The starting design is an 81-residue helical minibinder that lays its first and third helices against a largely helical surface of a MucR family transcriptional regulator from Robiginitomaculaceae.

Target sequence: MSDNTPIPSKESEALLAHVTQIASAYLSRNKVPAESIPELLTTIYDGLVLAVSDRKDTADENELVPAVPIEDSLSDDAIICLEDGLSFQSLKRHLRVKYDMTPEAYRKKWGLPLDYPMVAPNYAKRRSELAKRTGLGKHRTD

Starting binder: GKEEAEKMVERMKKKMYRKLKKMRKELLKLLFLKVVMNNPEEMKSKKARMKHYKALKKGLKAVMMIIFMDFVDADDDIYVN

A model of the two together, with the target as the first chain:
């Protein structure tokens, strides 16, 4: 199956559209106080992120079998979560939202090196360059 | 070179932000219409309409920014200070 990683803007647009589709359906049938609307929308987003990740492996940690071989979990453009076999450009949010797991706990659980990446190499390179130029993903320097 | 890669990445980020912002404005109109249509008696009040509109705008902006930061700020391995 060809899983070409598209330009991030198309994925981000799809997420915003899906949040709105769900919110539209909900707001069409439910009267929501104005003060609850911002939380409703963020809650829908968080649930959508979890639903996208619902290929969760039902095997528990007593049977530590990774969803894919560890050597196959990392490519230049994707990283595959060992918990459930889902493919991402970055694992940190997925682990936190779905498993309440830090990157450190994930590495420890699967016997990974301390420097095992949480982002695909090409995405990390692109993200690092973006953060340097925009400041959205970094502290302001002195 | 590196400078050209940085310019391309910056252009991609600006393009994504503009598309998300345009979508947010259109989706706000859609959601507001749904709220009005589902609450006709309450929405007779101008105060209630403005309150819901502002709440929708706030919520959509928050979601848009969360999405944007998730795609831009997935840089957990890199300490920039």
């Amino acid at each position: 199956m060809s899983d070409n990683t598209p330009i991030p803007s198309k994925e981000s647009e799809a997420l915003l559209a899906h949040v709105t589709q769900i919110a539209s359906a909900y707001l069409s049938r439910n009267k929501v106080p104005a003060e609850s609307i911002p939380e409703l929308l963020t809650t829908i987003y968080d649930g959508l992120v979890l639903a996208v990740s619902d290929r969760k492996d039902t095997a528990d940690e007593n049977e530590l079998v990774p969803a894919v071989p560890i050597e196959d979990s990392l490519s230049d453009d994707a990283i595959i979560c060992l918990e459930d076999g889902l493919s991402f450009q970055s694992l940190k949010r997925h682990l936190r939202v779905k498993y309440d797991m830090t990157p450190e706990a994930y590495r420890k659980k699967w016997g990974l090196p301390l420097d095992y990446p949480m982002v695909a190499p090409n995405y990390a390179k692109r993200r690092s360059e973006l953060a340097k130029r925009t400041g959205l993903g970094k502290h302001r320097t002195d | 070179g590196k400078e050209e890669a940085e310019k391309m990445v910056e252009r991609m980020k600006k393009k994504m932000y503009r598309k998300l912002k345009k979508m947010r404005k259109e989706l706000l109109k859609l959601l507001f219409l749904k709220v009005v249509m589902n609450n006709p008696e309450e929405m007779k009040s101008k105060k209630a309409r403005m309150k819901h509109y502002k709440a929708l705008k706030k919520g959509l902006k928050a979601v848009m920014m969360i999405i944007f930061m998730d795609f831009v700020d997935a840089d957990d391995d890199i300490y920039v200070n």

The binder's first helix follows the target helix carrying Leu16, Thr20 and Leu27, while its third crosses target Ala34, Ile37, Leu41 and Tyr45. All structures and outcomes here are computed predictions about the interface, not measurements. Each variant is compared with the current lead, initially this design.

## Val80Leu

Problem: What does Val80Leu do at the end of the binder's third helix?

Solution: Predicted binding is essentially unchanged. Neither side chain steadily touches the target. The pose shifts and binder Asp73 gains a salt bridge to target Arg127, without net benefit.

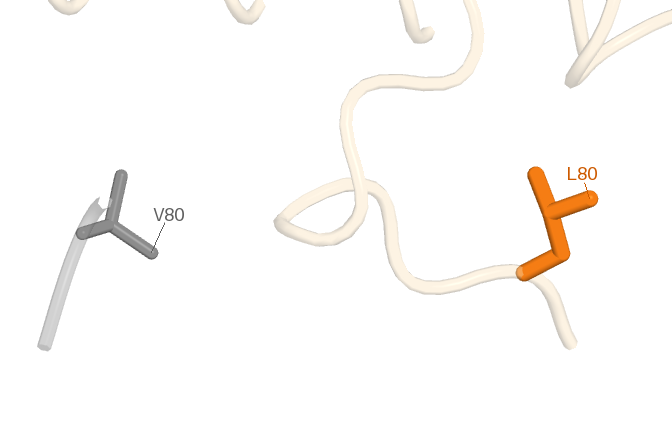
Val80Leu, with the old side chain gray and the new one orange; target residues, blue elsewhere, are too distant to appear. These views use one predicted model apiece and draw its polar contacts as dashes; only those that persist from model to model count as bonds in the text.

## Lys34Leu

Problem: How does Lys34Leu fare in the first helix?

Solution: Predicted affinity falls sharply. The lysine only grazes target Ser24, Leu27 and Ser28, yet the variant cannot be placed reliably. Such light contacts do not explain so large a loss.

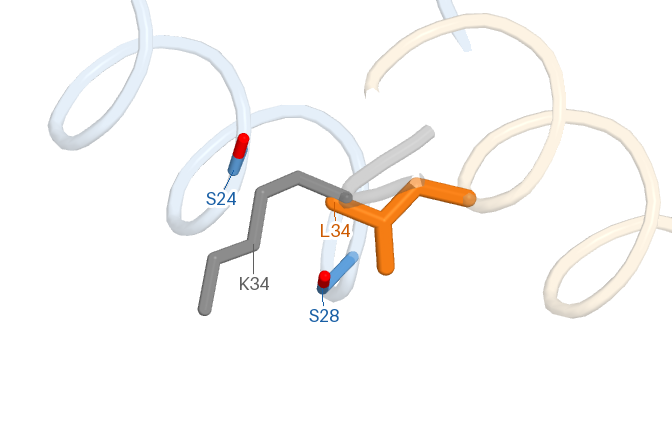
Lys34Leu beside target Ser24 and Ser28.

## Asp75Phe

Problem: What happens when Asp75Phe puts an aromatic ring late in the third helix?

Solution: It is predicted to be tolerated, with no gain. A salt bridge to target Arg127 gives way to a glancing contact with target Pro8. The pose shifts, and new packing, including binder Tyr17 against target Thr134, may compensate.

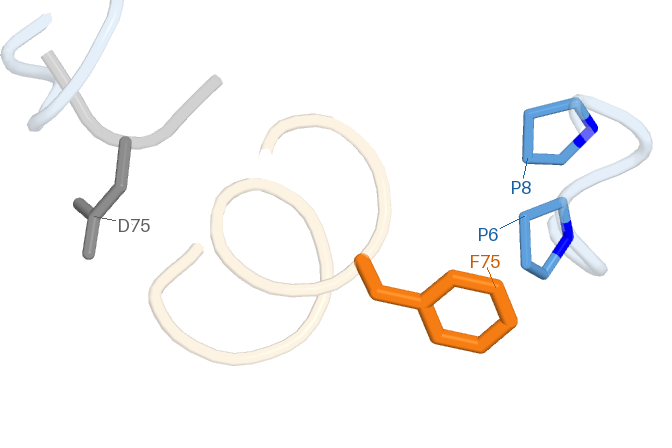
Asp75Phe with target Pro6 and Pro8.

## Leu30Pro

Problem: How does the first helix take Leu30Pro?

Solution: Predicted binding stays about level, despite a shifted pose. Neither residue makes lasting target contact, and proline's usual cost to a helix does not show here.

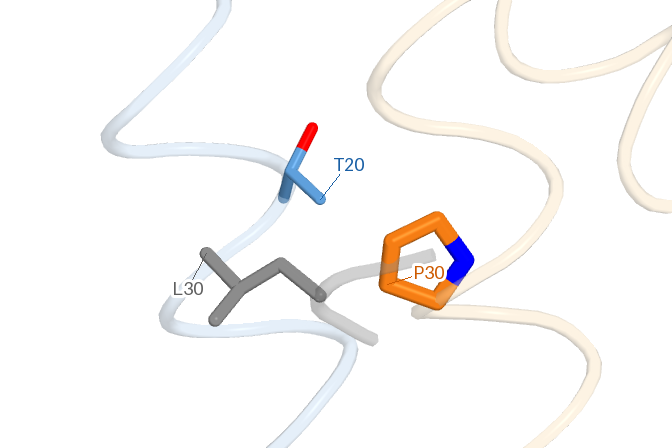
Leu30Pro near target Thr20.

## Asn38Tyr + Ile67Leu

Problem: What follows from Asn38Tyr + Ile67Leu, one in each contacting helix?

Solution: This is a much poorer predicted binder, with no dependable pose. Binder Asn38 normally hydrogen-bonds to the backbone of target Leu27 and Asn30, while binder Ile67 nestles among target Ser12, Leu15, Leu16 and Tyr45. Lost hydrogen bonds, altered packing or both could be responsible.

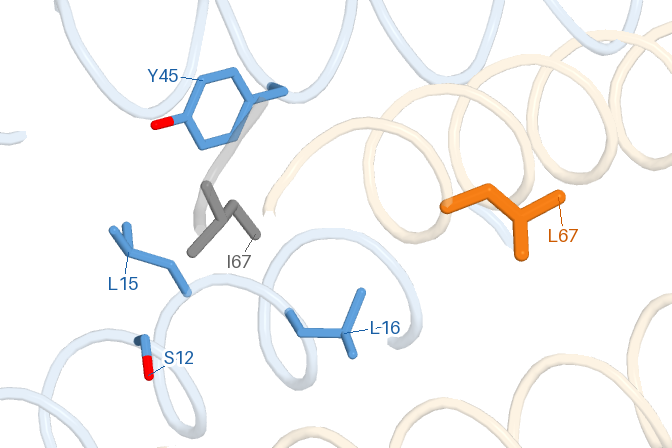
Ile67Leu overlaid on the earlier pose, with target Ser12, Leu15, Leu16 and Tyr45.

## Gly59Met

Problem: What does Gly59Met do by adding a side chain to the third helix?

Solution: Predicted binding is greatly reduced, and the binder's placement becomes uncertain. The glycine just brushes target Pro38 and Leu41, so methionine probably lacks room between the helices.

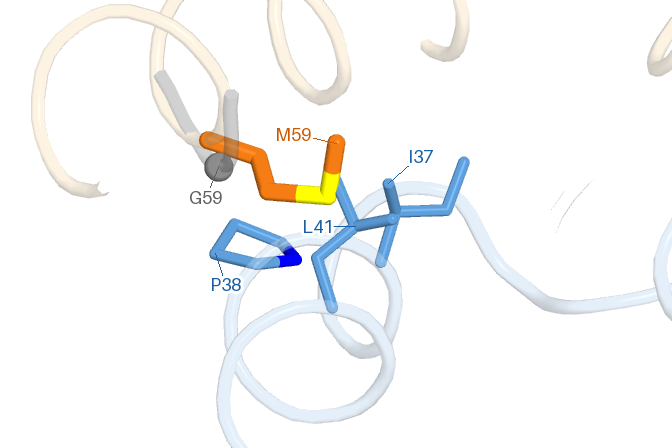
Gly59Met overlaid on the earlier pose, with target Ile37, Pro38 and Leu41.

## Ile67Ala

Problem: How does Ile67Ala, a shortening in the third helix, compare?

Solution: It is predicted to be severely damaging, and no clear pose emerges. Alanine likely cannot fill the largely hydrophobic patch that isoleucine covers at target Leu15, Leu16 and Tyr45.

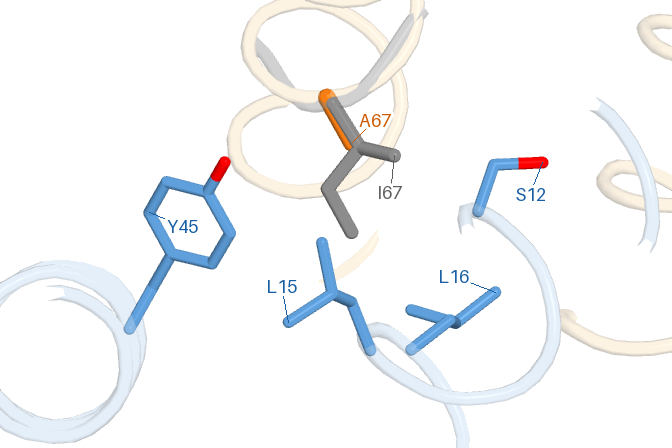
Ile67Ala overlaid on the earlier pose, with target Ser12, Leu15, Leu16 and Tyr45.

## Ala55Arg

Problem: What is the effect of Ala55Arg early in the third helix?

Solution: Predicted affinity falls steeply, leaving no reliable arrangement. Alanine's methyl group rests against target Ala34 and Ile37, a nonpolar spot that seems ill suited to a long, charged side chain.

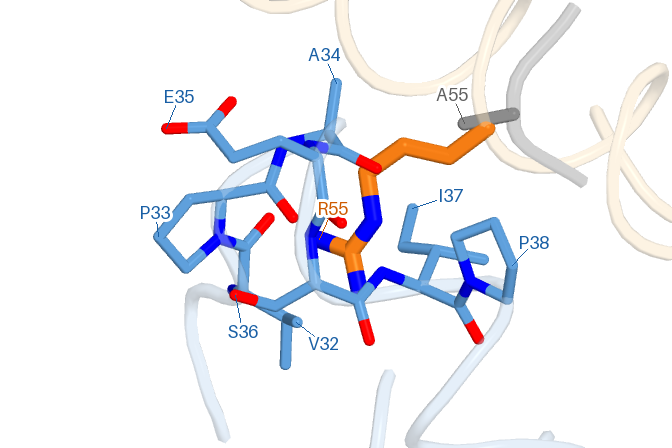
Ala55Arg overlaid on the earlier pose, with target Val32 through Pro38.

## Asp76Glu

Problem: Does Asp76Glu, lengthening an acid in the third helix, make a difference?

Solution: Predicted binding is about the same. Aspartate touches target Lys92, whereas glutamate finds no steady partner, suggesting that this contact contributes little.

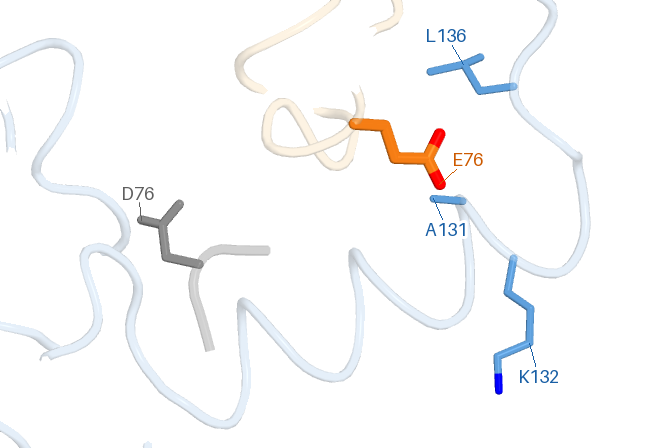
Asp76Glu with target Ala131, Lys132 and Leu136.

## Ala55Leu

Problem: How does an uncharged replacement, Ala55Leu, fare?

Solution: Predicted binding is reduced, though less than with arginine, and the pose is again uncertain. Leucine matches the nonpolar character of target Ala34 and Ile37, so size is the likely problem with both substitutions.

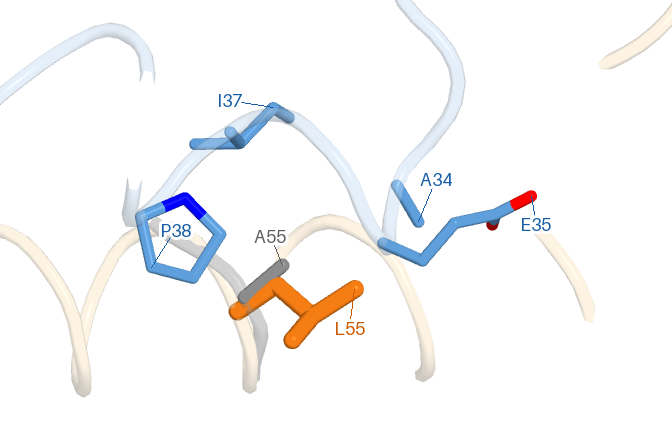
Ala55Leu overlaid on the earlier pose, with target Ala34, Glu35, Ile37 and Pro38.

## Ile66Lys

Problem: What happens when Ile66Lys puts a charge midway along the third helix?

Solution: Predicted affinity rises, and this variant becomes the current lead. Lysine keeps isoleucine's contact with target Tyr45, reaches target Thr42 and forms a salt bridge with target Asp46. Its hydrocarbon stem and charged tip appear to suit a hydrophobic patch bordered by an acid, even as binder Phe71 loses some packing.

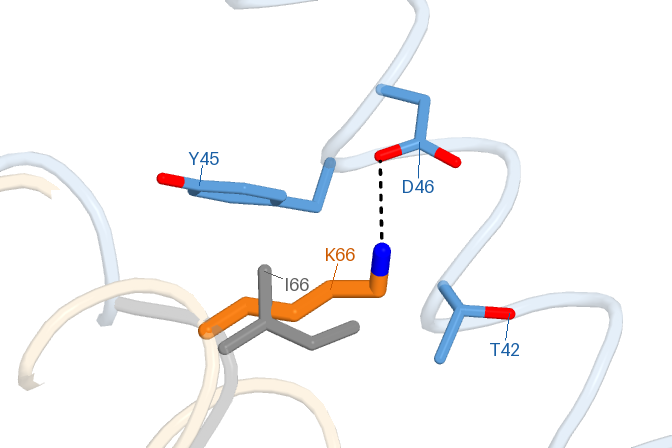
Ile66Lys with target Thr42, Tyr45 and Asp46.

## Asn38His + Val72Leu

Problem: How does the new lead respond to Asn38His + Val72Leu?

Solution: The variant is a poorer predicted binder. In a shifted pose, histidine still touches target Ser28 but lacks asparagine's backbone hydrogen bonds. In the third helix, leucine loses valine's faint contact with target Ser12. The missing bonds are a plausible cause, but neither substitution is tested alone.

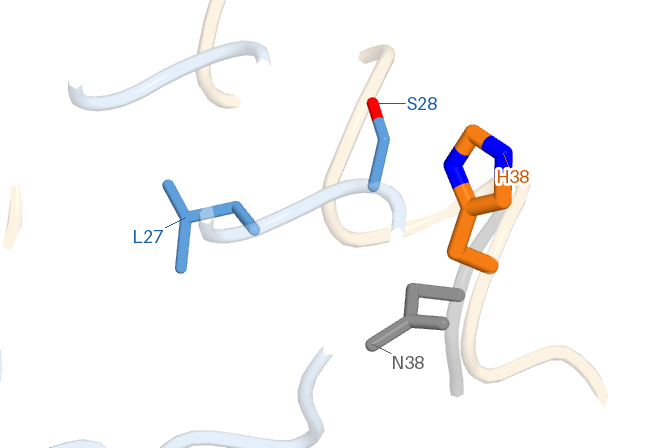
Asn38His with target Leu27 and Ser28.

## Lys66Pro

Problem: What does Lys66Pro do at the recently changed position?

Solution: Predicted binding is heavily reduced, with no convincing pose. Proline cannot reproduce the salt bridge to target Asp46, and it may distort the helix where it meets target Thr42 and Tyr45.

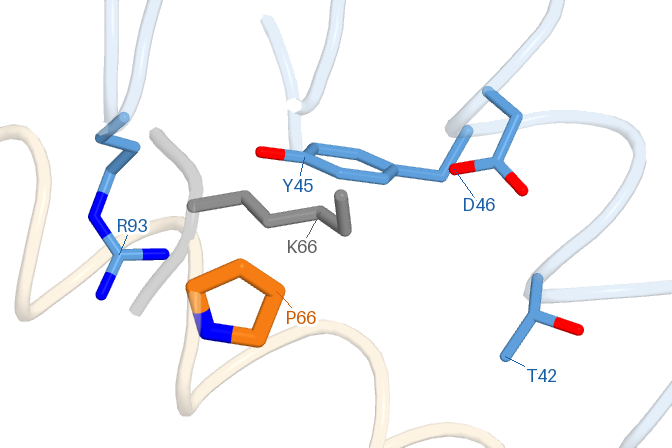
Lys66Pro with target Thr42, Tyr45, Asp46 and Arg93.

## His52Met + Asp73Gln

Problem: What comes of His52Met + Asp73Gln, toward opposite ends of the third helix?

Solution: Predicted affinity falls. Methionine lies against target Ala34 and Ile37 but cannot supply histidine's hydrogen bond to the backbone of target Val32. Binder Asn38 also loses its backbone bonds, and glutamine gives up a marginal contact with target Arg127. The two substitutions' effects cannot be separated.

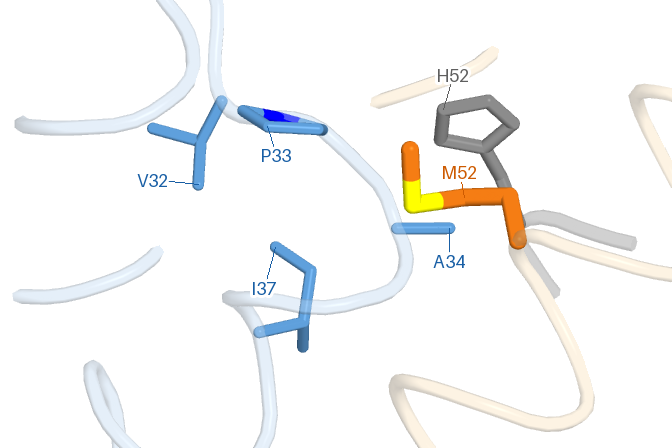
His52Met with target Val32, Pro33, Ala34 and Ile37.

## Met16Ser + His52Trp

Problem: How does Met16Ser + His52Trp fare, shrinking one side chain and enlarging another?

Solution: The pair is predicted to be very damaging. In the first helix, serine only skims target Ser9, where methionine packs. Tryptophan spreads over target Val32, Pro33, Ala34 and Ile37 without the backbone hydrogen bond. The pose shifts, and binder Lys19 loses a salt bridge to target Glu13. Either substitution could be responsible.

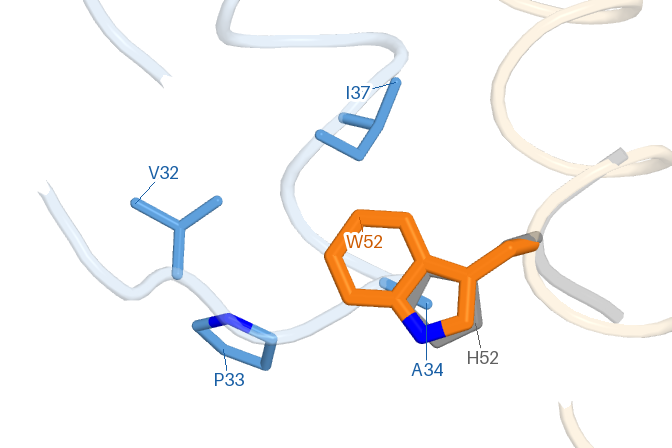
His52Trp with target Val32, Pro33, Ala34 and Ile37.

## Leu31Ser

Problem: What is the effect of Leu31Ser in the first helix?

Solution: Predicted affinity drops a long way, and the binder has no well-defined placement. Leucine covers target Thr20, Ala23 and Ser24, small residues that probably leave a hollow too deep for a short, polar serine.

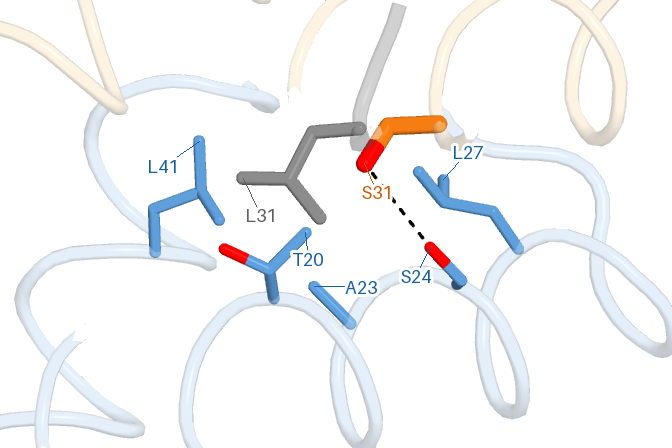
Leu31Ser with target Thr20, Ala23, Ser24, Leu27 and Leu41.

## Asp75Val

Problem: How does Asp75Val fare late in the third helix?

Solution: Predicted binding is improved, and the substitution joins Ile66Lys in the current lead. Aspartate has no stable partner by this stage, whereas valine settles against the nonpolar ring of target Pro8. The pose shifts, bringing binder Tyr17 to target Thr134, binder Phe68 to target Leu130 and binder Glu10 into a salt bridge with target Arg133. Compact valine may fit better than phenylalanine, though the two are tested in different leads.

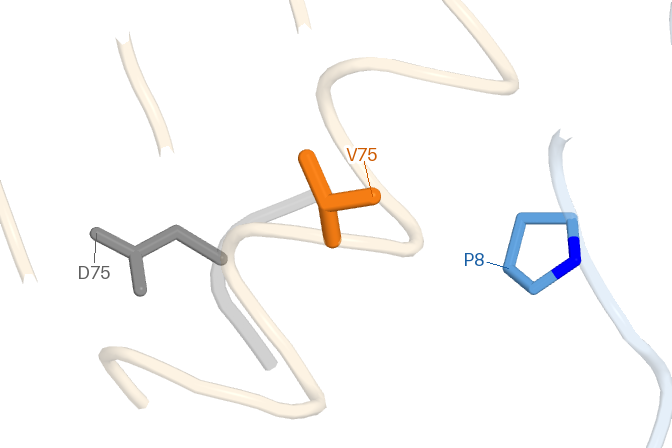
Asp75Val with target Pro8.

## Leu27Ala + Ala74Gln

Problem: What results from Leu27Ala + Ala74Gln, in the first and third helices respectively?

Solution: The pair is predicted to be advantageous and is kept. Binder Ala27 still meets target Thr20 but no longer reaches target Leu16, which binder Leu20 now contacts. Binder Gln74 retains packing against target Pro8 and Arg93 and adds a hydrogen bond to that arginine. The new bond, repacking along the first helix or both may explain the gain.

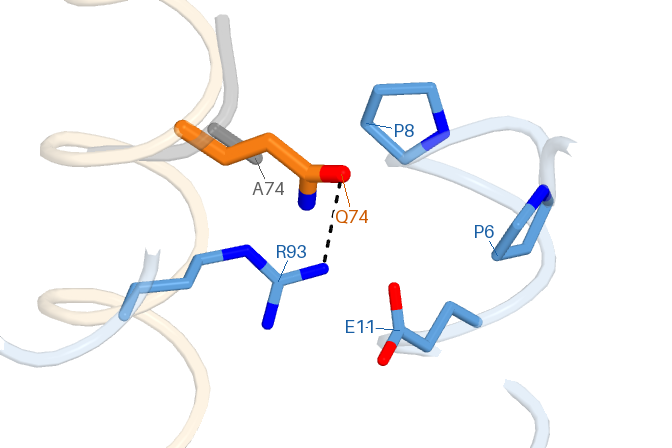
Ala74Gln with target Pro6, Pro8, Glu11 and Arg93.

## What the predictions favor

The best design of the series carries Leu27Ala + Ile66Lys + Ala74Gln + Asp75Val and is a far better predicted binder than the start.

Final binder: GKEEAEKMVERMKKKMYRKLKKMRKEALKLLFLKVVMNNPEEMKSKKARMKHYKALKKGLKAVMMKIFMDFVDQVDDIYVN

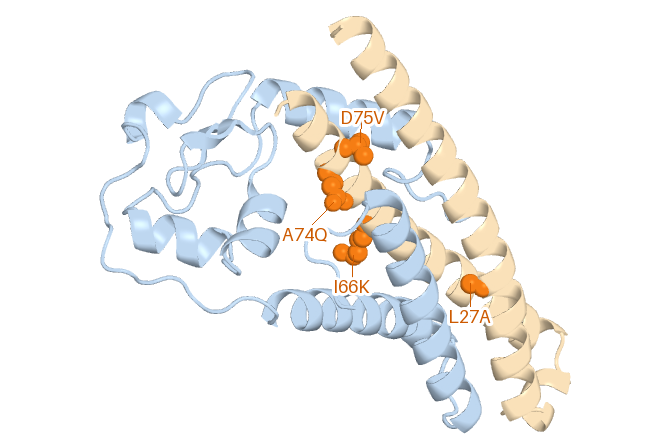
The final complex, with the target pale blue, the binder pale orange and side chains that differ from the start as orange spheres.

The predictions favor substantial hydrophobic side chains at binder positions 31 and 67: leucine over target Thr20, Ala23 and Ser24, and isoleucine against target Leu15, Leu16 and Tyr45. Near target Ile37 and Pro38 they favor small residues, binder Ala55 and Gly59. Binder Asn38 and His52 hydrogen-bond to the target backbone and seem worth keeping, though the evidence comes only from paired substitutions.

Around this core, they favor valine at binder position 75 against target Pro8, and binder Ala27 together with Gln74. Lysine is preferred at binder position 66, beside target Tyr45, although its salt bridge is absent from the final model. Binder positions 30, 76 and 80 tolerate the substitutions tried.

The changes predicted to be worth avoiding in the binder are added bulk at 55 or 59, truncation at 31 or 67, proline at 66 and leucine in place of Lys34.